# Nanobody designs against YtxJ

The target was the bacillithiol system protein YtxJ from Bacillaceae.

Target sequence: MDAVVIQTREEFEQLSNQYQNFILFKHSLTCPISAEAKREFDLFCKETDTPVFILYVQKARDLSNEIAFLYSVKHESPQILIFKNNQVIWSDSHSNIKHDLITRQVEQTLK

Starting nanobody, numbered sequentially along the chain: QVQLQESGGGLVQPGGSLRLSCAASGTINSGIAMGWYRQAPGKERELVASINGVRETRYAESVEGRFTISRDNVKNTLYLQMNSLKPEDTAMYYCRDYGTYSWGQGTQVTVSS

Here is the predicted structure of the unmutated complex.
Amino acid sequence: MDAVVIQTREEFEQLSNQYQNFILFKHSLTCPISAEAKREFDLFCKETDTPVFILYVQKARDLSNEIAFLYSVKHESPQILIFKNNQVIWSDSHSNIKHDLITRQVEQTLK
Amino acid sequence: QVQLQESGGGLVQPGGSLRLSCAASGTINSGIAMGWYRQAPGKERELVASINGVRETRYAESVEGRFTISRDNVKNTLYLQMNSLKPEDTAMYYCRDYGTYSWGQGTQVTVSS
């Protein structure tokens, strides 16, 4: 699937109402670690049927920080979060973001 | 699926206090934030205070030090203690559950002589 870009609190609220299960990737446009994580995320997206979303931290800083507060999850970038029933059930960050790990976590938590 | 009912509003003199309550019927995810908003006539609804699942709090600058948000996860109730009330605090106050994106119907707070 192609990841859908979100930027505003309203967009996040809409997707959280539409989908019980989804994945959010927080991407930093200026960070080499985030560029590598983005490549891994894109590989995962090609093979998943789980709804996938991306925000760019430089363009969506308020939303990124709000998500961290609302769900009590420390903000990181790059960061990946798995949402199930409006809860964050798994997250990881930085060089740990690998498509094989994401696939395993989706299978363990969403399947 | 969740119903939110605010109470505790009323008419109060400047410098007075009120305690707002928001009772939730239905299932509330205690790990997700809740908040208080307010809307004065002719103005946009604004965030007053919020509290997340680990009881971290955020306040609007205009109320910090005077208002205290708290939650009781056993009773599924959100509170706002409002001290040192000012005329500019006059508004309809709304409870919000971010877990369901639900709003209550509001409770009026009026601060006047």
């Amino acid at each position: 699937m192609d990841a859908v870009v979100i930027q505003t609190r309203e967009e996040f609220e809409q997707l959280s109402n539409q989908y019980q299960n989804f994945i959010l990737f927080k991407h930093s446009l200026t960070c080499p670690i985030s560029a590598e994580a983005k490549r891994e995320f894109d590989l995962f997206c090609k093979e998943t049927d789980t709804p996938v979303f991306i925000l760019y931290v430089q363009k969506a800083r308020d939303l990124s920080n709000e998500i961290a507060f609302l769900y009590s999850v420390k903000h990181e970038s790059p960061q990946i979060l798995i949402f199930k029933n409006n809860q964050v059930i798994w997250s990881d960050s930085h060089s740990n973001i690998k498509h094989d790990l994401i696939t395993r976590q989706v299978e363990q938590t969403l399947k | 699926q969740v119903q939110l009912q605010e109470s505790g509003g009323g008419l109060v003199q400047p410098g007075g206090s009120l305690r707002l309550s928001c009772a939730a019927s239905g299932t509330i995810n205690s790990g997700i934030a809740m908040g208080w908003y307010r809307q004065a006539p002719g103005k946009e609804r604004e965030l007053v205070a919020s509290i997340n699942g680990v009881r971290e709090t955020r306040y609007a600058e205009s109320v910090e030090g005077r208002f205290t948000i708290s939650r009781d996860n056993v009773k599924n109730t959100l509170y706002l203690q409002m001290n040192s009330l000012k005329p500019e605090d006059t508004a309809m106050y709304y409870c919000r559950d971010y877990g369901t994106y639900s709003w209550g119907q509001g409770t009026q707070v009026t601060v006047s002589s």

All structures and changes in binding described here were predicted by a computational model, and none was measured.

## CDR contacts along the target's helices

The first design combined S50D in CDR2 with Y101K in CDR3. The binder's Ser50 had rested on the target's Phe69, while its Tyr101 lay against helical Glu13, Ser16 and Asn17 and hydrogen-bonded to Ser16. The design scored above the start and became the parent sequence. Asp50 stayed on Phe69, and Lys101 hydrogen-bonded to Asn17 and to both the side chain and backbone of Ser16. A flexible amine may suit this polar patch better than a ring, although the substitutions were not tested separately.

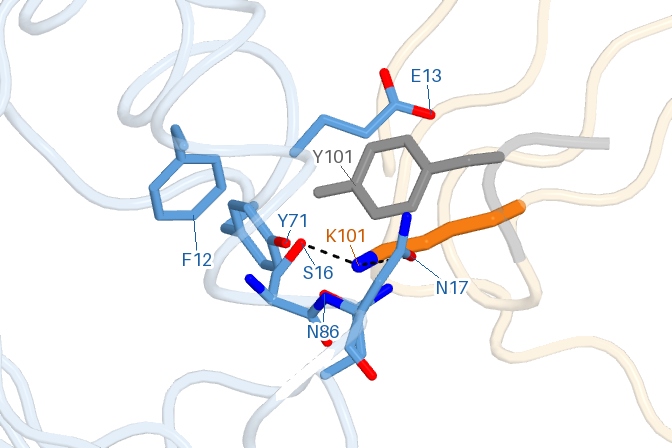
Y101K near target Glu13, Ser16 and Asn17, with the old side chain gray, the new one orange and target residues blue. These views use one predicted model apiece and draw its polar contacts as dashes; the description keeps to bonds found in a majority of the models.

Next came I32L in CDR1 and the reversion D50S. The binder's Ile32 had packed against target Tyr71 and Gln87, and its Asp50 against Phe69. This pair was expected to reduce affinity. Leu32 reached only Tyr71, and although Ser50 still met Phe69, the binder's Arg58 lost its salt bridge to target Glu66. Asp50 may help position that arginine, or leucine may fit less well than a β-branched residue.

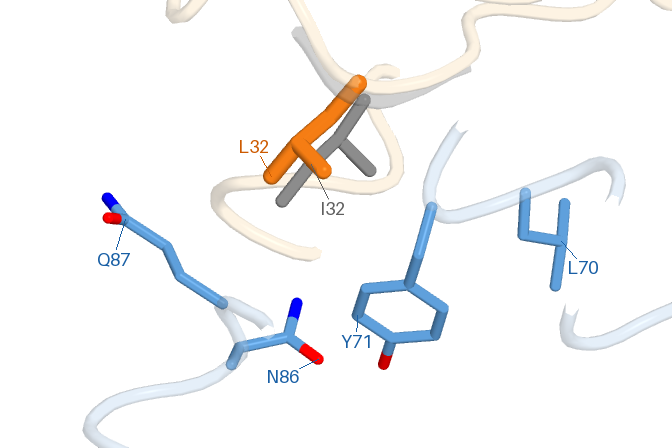
I32L beside target Leu70, Tyr71, Asn86 and Gln87.

N29D and E56R changed the charge of CDR1 Asn29, which then only grazed target Gln87, and CDR2 Glu56, which leaned on target Phe69. The result scored below the parent sequence. Asp29 packed and hydrogen-bonded with Gln87, but Arg56 drew away from Phe69. Weaker coverage of the ring may have outweighed the new bond.

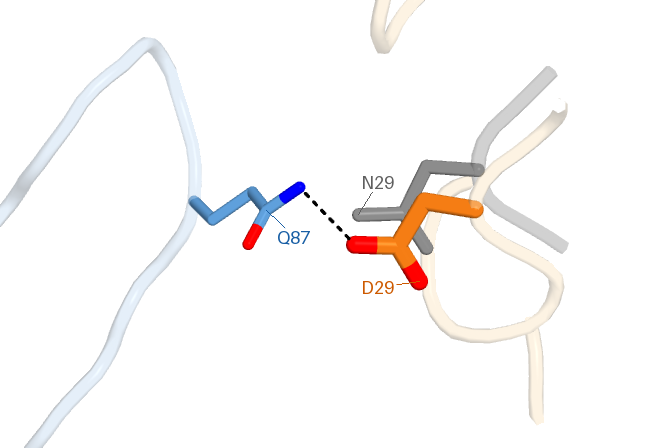
N29D beside target Gln87.

## Around the target's Phe69 and Ser72

N52P and V54I both fell in CDR2. Asn52 had packed on target Phe69 and hydrogen-bonded to its backbone, whereas Val54 scarcely reached target Ser72. The design scored far below the parent sequence, and no reliable pose emerged. Proline cannot donate a hydrogen bond and restricts the backbone, making it the likelier cause, though Ile54 may have contributed.

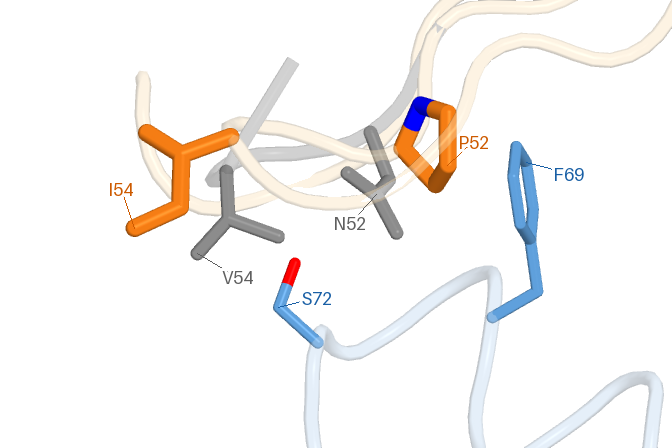
V54I and N52P near target Phe69 and Ser72, with the variant overlaid on the earlier design's pose.

G31N and V54N placed asparagines in CDR1 and CDR2. Gly31 had bonded through its backbone to target Ser72, which Val54 only brushed. These substitutions were expected to enhance affinity, and both entered the parent sequence. Asn31 kept the backbone bond and Asn54 remained marginal, so the contacts did not explain the gain. Polar side chains may simply suit this exposed edge.

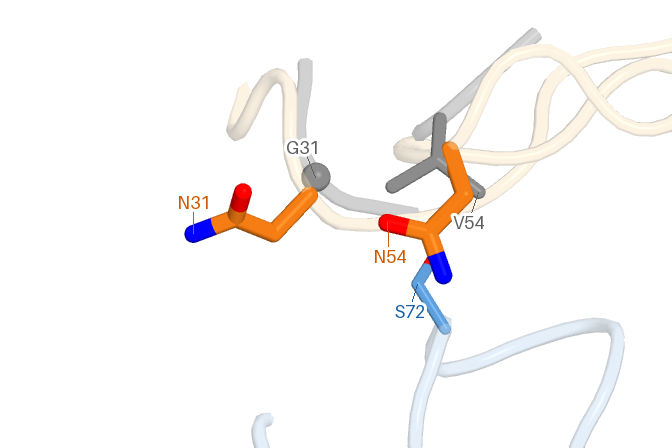
G31N and V54N around target Ser72.

D50E and G53A each added a carbon to CDR2, where Asp50 sat against target Phe69 and the Gly53 backbone bonded to target Ser72. The design scored below the parent sequence. Both contacts survived, and target Arg9 gained a salt bridge from Glu50 and a hydrogen bond from the binder's Tyr98. However, the binder's Asn31 lost its bond to Ser72 and its Lys101 lost the bond to Asn17. Reaching Arg9 may have shifted the nanobody at the expense of existing contacts.

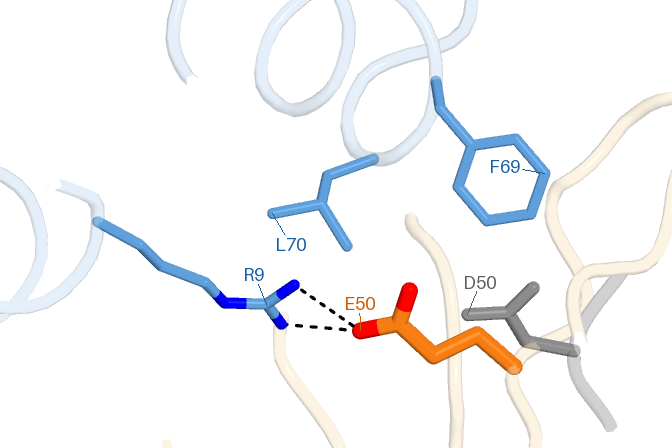
D50E with target Arg9, Phe69 and Leu70.

## CDR1 and the polar patch facing CDR3

I32G was paired with the reversion K101Y. The binder's Ile32 had packed on target Tyr71 and Gln87, and its Lys101 had hydrogen-bonded to Ser16 and Asn17. A large reduction in affinity was expected. Tyr101 regained its original contacts and the binder's Arg96 formed a salt bridge with target Glu13, but Gly32 only skimmed target Leu70. In CDR1, Asn29, Asn31 and Ala33 lost hydrogen bonds to target Gln87, Ser72 and Leu70, respectively. Removing the side chain at 32 probably loosened the loop, though the tyrosine's share was unresolved.

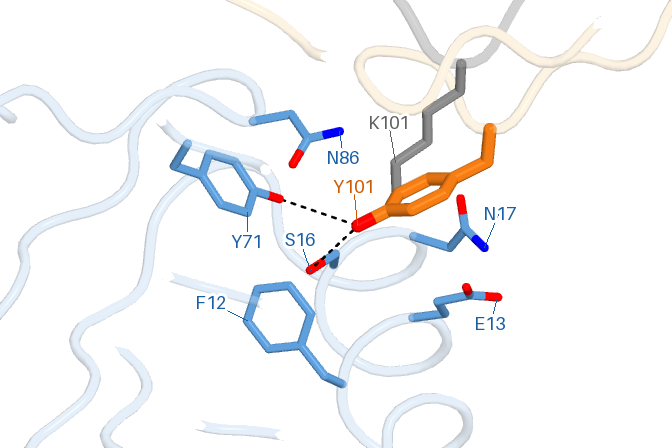
K101Y among target Phe12, Glu13, Ser16, Asn17, Tyr71 and Asn86.

I32V and A33Q altered neighbors in CDR1. Ile32 had lain against target Tyr71 and Gln87, while Ala33 packed on target Leu70 and shared a backbone-to-backbone hydrogen bond with it. This design scored above the parent sequence and replaced it. Val32 only lightly touched Leu70, Tyr71 and Asn86, but Gln33 kept the backbone bond and covered both Phe69 and Leu70. The binder's Tyr98 also gained packing on target Glu13 and Tyr71, and its Asn29 on Gln87. A smaller residue beside a longer one may have let the loops settle closer.

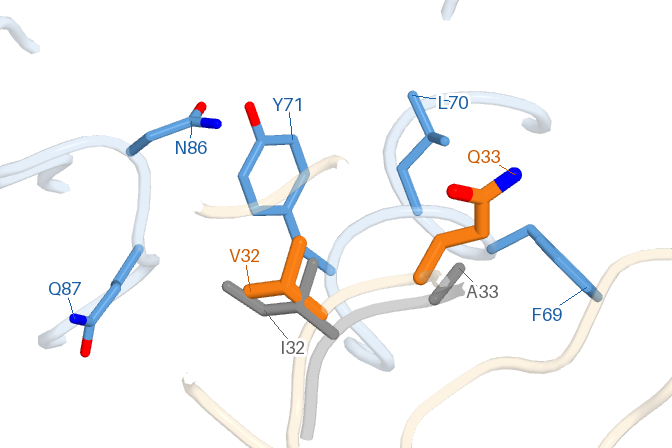
I32V and A33Q near target Phe69, Leu70, Tyr71, Asn86 and Gln87.

V32A trimmed the binder's light contact with target Leu70, Tyr71 and Asn86. Its partner, K101P, replaced a lysine that now formed a salt bridge with target Glu13 alongside its bonds to Ser16 and Asn17. Together they were expected to reduce affinity. Ala32 just reached Leu70, Pro101 just reached Asn86, and the binder's Asn29 lost its hydrogen bond to Gln87. Proline offered nothing to the polar patch, and alanine, like glycine, may have been too small to brace CDR1.

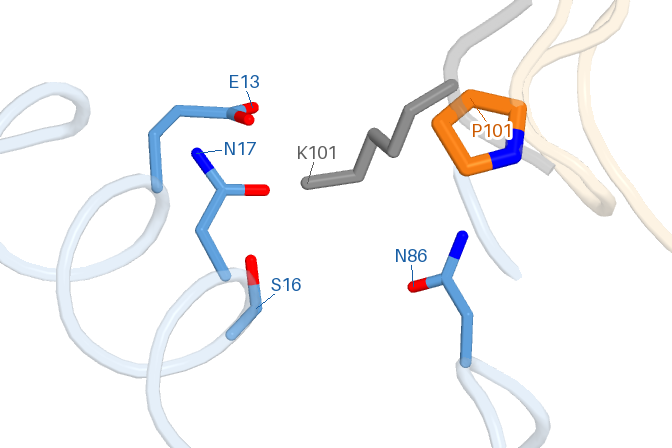
K101P with target Glu13, Ser16, Asn17 and Asn86.

N29T and Q33V introduced β-branched residues into CDR1. Asn29 had packed and hydrogen-bonded with target Gln87, and Gln33 had covered target Phe69 and Leu70. The pair scored below the parent sequence. Val33 preserved that packing and the backbone bond to Leu70, and Val32 settled onto target Tyr71, but Thr29 touched Gln87 without bonding to it. The missing hydrogen bond was the most visible candidate for the decline.

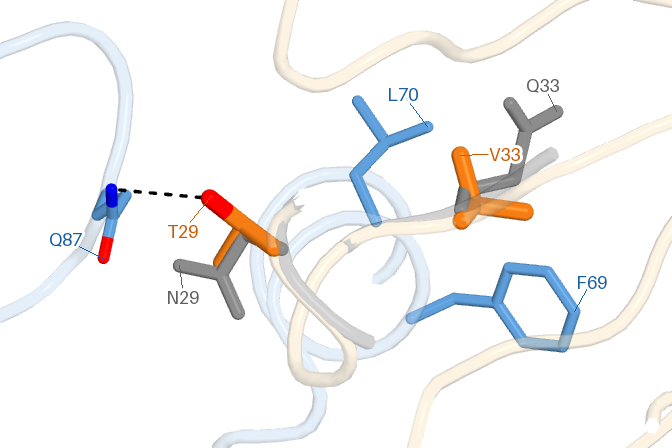
Q33V and N29T beside target Phe69, Leu70 and Gln87.

V32E and K101E put acids in place of the binder's Val32, at the edge of target Leu70, Tyr71 and Asn86, and its Lys101, bonded to Glu13, Ser16 and Asn17. Affinity was expected to fall sharply, and the model could not place the nanobody with confidence. Glu101 would probably repel target Glu13, while Glu32 would bring charge to a largely hydrophobic spot.

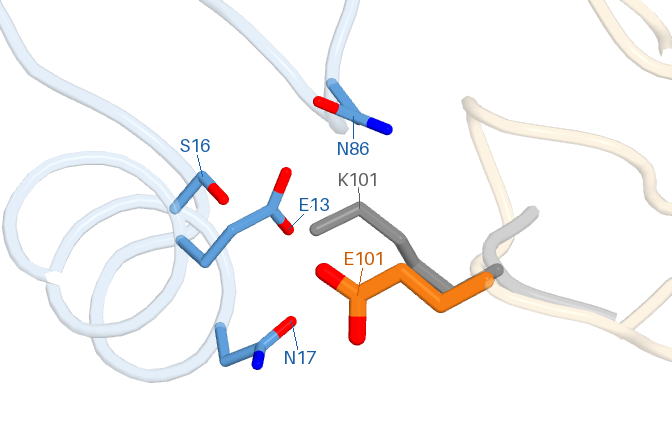
K101E near target Glu13, Ser16, Asn17 and Asn86, with the variant overlaid on the earlier design's pose.

## CDR3 Tyr98 and the contacts flanking it

R58M and Y98Q changed CDR2 and CDR3 together. Arg58 had formed a salt bridge with target Glu66 and packed on Phe69. Tyr98 had packed on target Glu13, Leu70 and Tyr71, hydrogen-bonded to Glu13, and bonded through its backbone to Asn86. The design scored far below the parent sequence, with no dependable pose. Methionine lacks the charge and glutamine the broad ring, and either loss could have mattered.

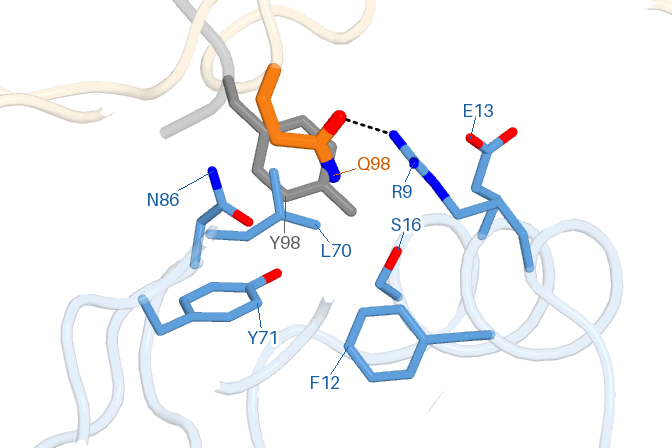
Y98Q among target Arg9, Phe12, Glu13, Ser16, Leu70, Tyr71 and Asn86.

N29Y and N52D replaced the binder asparagines that packed and hydrogen-bonded with target Gln87 and Phe69, respectively. A large reduction in affinity was expected, and the binding geometry was uncertain. Aspartate, like proline, lacks a side-chain donor for the Phe69 backbone, which may link both results at position 52. The bulk of Tyr29 was another possible cause.

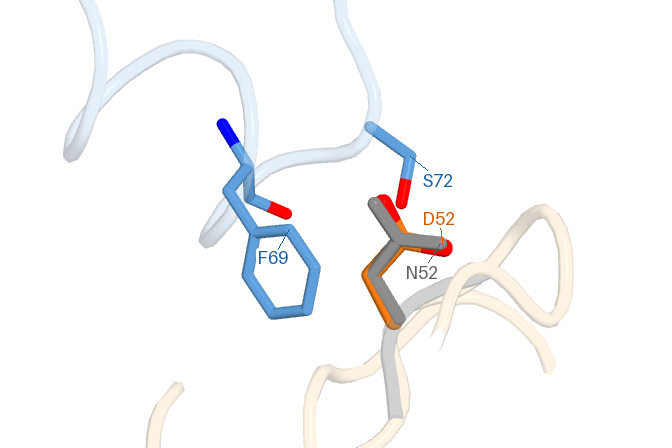
N52D near target Phe69 and Ser72, with the variant overlaid on the earlier design's pose.

R58N and Y98F revisited the binder's Arg58, paired with target Glu66, and its Tyr98, which spanned Glu13, Leu70 and Tyr71. This combination scored far below the parent sequence and gave no trustworthy complex. Phenylalanine retained the ring but not the hydroxyl available to Glu13, and asparagine could not form a salt bridge. Keeping an aromatic residue at 98 was therefore not enough in this pairing.

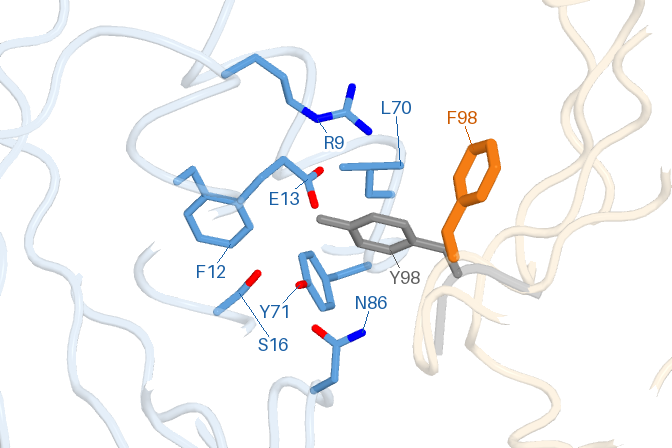
Y98F near target Glu13, Leu70, Tyr71 and Asn86, with the variant overlaid on the earlier design's pose.

R58H was combined with G99F. The binder's Arg58 had engaged target Glu66 and Phe69, and the backbone of its CDR3 Gly99 had bonded to target Asn86. The substitutions were expected to reduce affinity greatly, and no pose was convincing. Histidine is shorter than arginine and mostly neutral, so it would probably lose the salt bridge, while Phe99 could crowd the approach to Asn86.

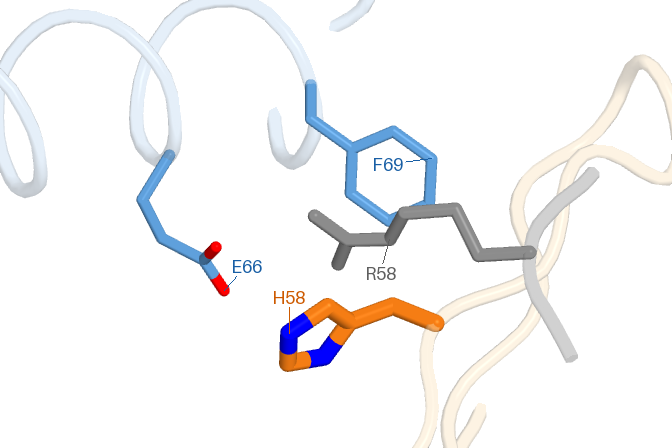
R58H beside target Glu66 and Phe69.

D50N and Y98R made the binder more positive, replacing Asp50 on target Phe69 and Tyr98 on target Glu13, Leu70 and Tyr71. The design scored far below the parent sequence, without a well-defined pose. Although arginine could in principle pair with Glu13, it may substitute poorly for a ring on the hydrophobic residues and be repelled by target Arg9. The effect of Asn50 could not be separated.

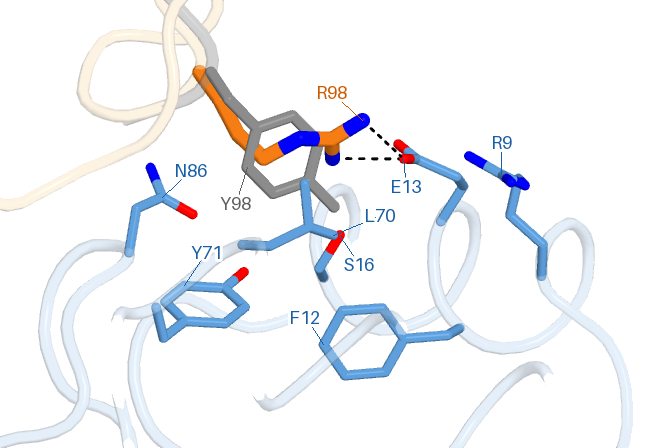
Y98R among target Arg9, Phe12, Glu13, Ser16, Leu70, Tyr71 and Asn86.

Q33V was tried with I51W. CDR1 Gln33 had packed on target Phe69 and Leu70, whereas CDR2 Ile51 hardly met Phe69. A steep reduction in affinity was expected, and the nanobody could not be positioned reliably. Val33 had kept its contacts in the earlier pairing, so suspicion fell on tryptophan. This isoleucine usually points into the nanobody's core, where a large ring could distort CDR2.

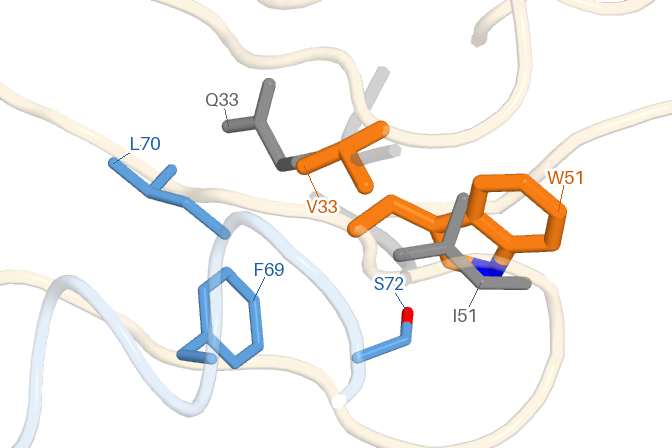
Q33V and I51W near target Phe69, Leu70 and Ser72.

## The whole interface

The best design carried G31N, I32V, A33Q, S50D, V54N and Y101K. It scored far above the start, and its predicted interface was confident.

Best sequence: QVQLQESGGGLVQPGGSLRLSCAASGTINSNVQMGWYRQAPGKERELVADINGNRETRYAESVEGRFTISRDNVKNTLYLQMNSLKPEDTAMYYCRDYGTKSWGQGTQVTVSS

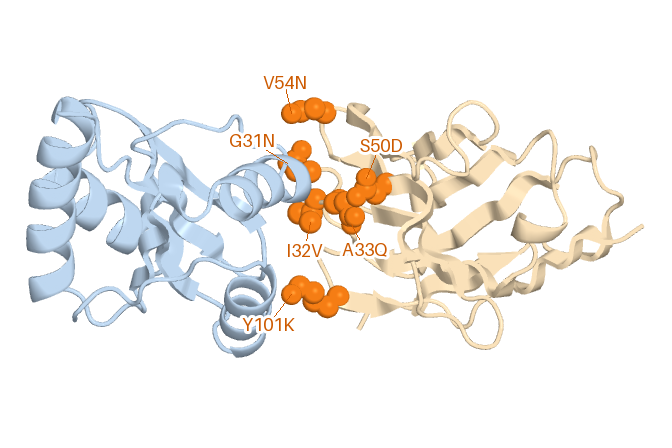
The whole final complex, with the target pale blue, the binder pale orange and side chains that differ from the start shown as orange spheres.

Because substitutions came in pairs, preferences at single positions remained inferences. The predictions favored broad coverage of the target's helical Phe69, Leu70 and Tyr71. The binder's Gln33, Asp50, Asn52, Glu56 and Arg58 surrounded Phe69, while Tyr98 supplied a ring for Leu70 and Tyr71 and a hydrogen bond to Glu13.

Around that center, they favored long, positive binder side chains facing the target's acids: Arg58 for Glu66, and Lys101 for Glu13 and nearby Ser16 and Asn17. They also favored asparagine at binder positions 52 and 29, for the target's Phe69 backbone and Gln87, and a β-branched hydrophobic residue at 32. Backbone bonds completed the interface, from binder positions 31 and 53 to target Ser72, 33 to Leu70, and 98 and 99 to Asn86.

The predictions disfavored designs that replaced the binder's Asn52, Arg58 or Tyr98, put an acid or proline at 101, shrank or charged 32, or added bulky rings at 29, 51 or 99. New contacts, such as the salt bridge to target Arg9, were not favored when existing hydrogen bonds were lost alongside them.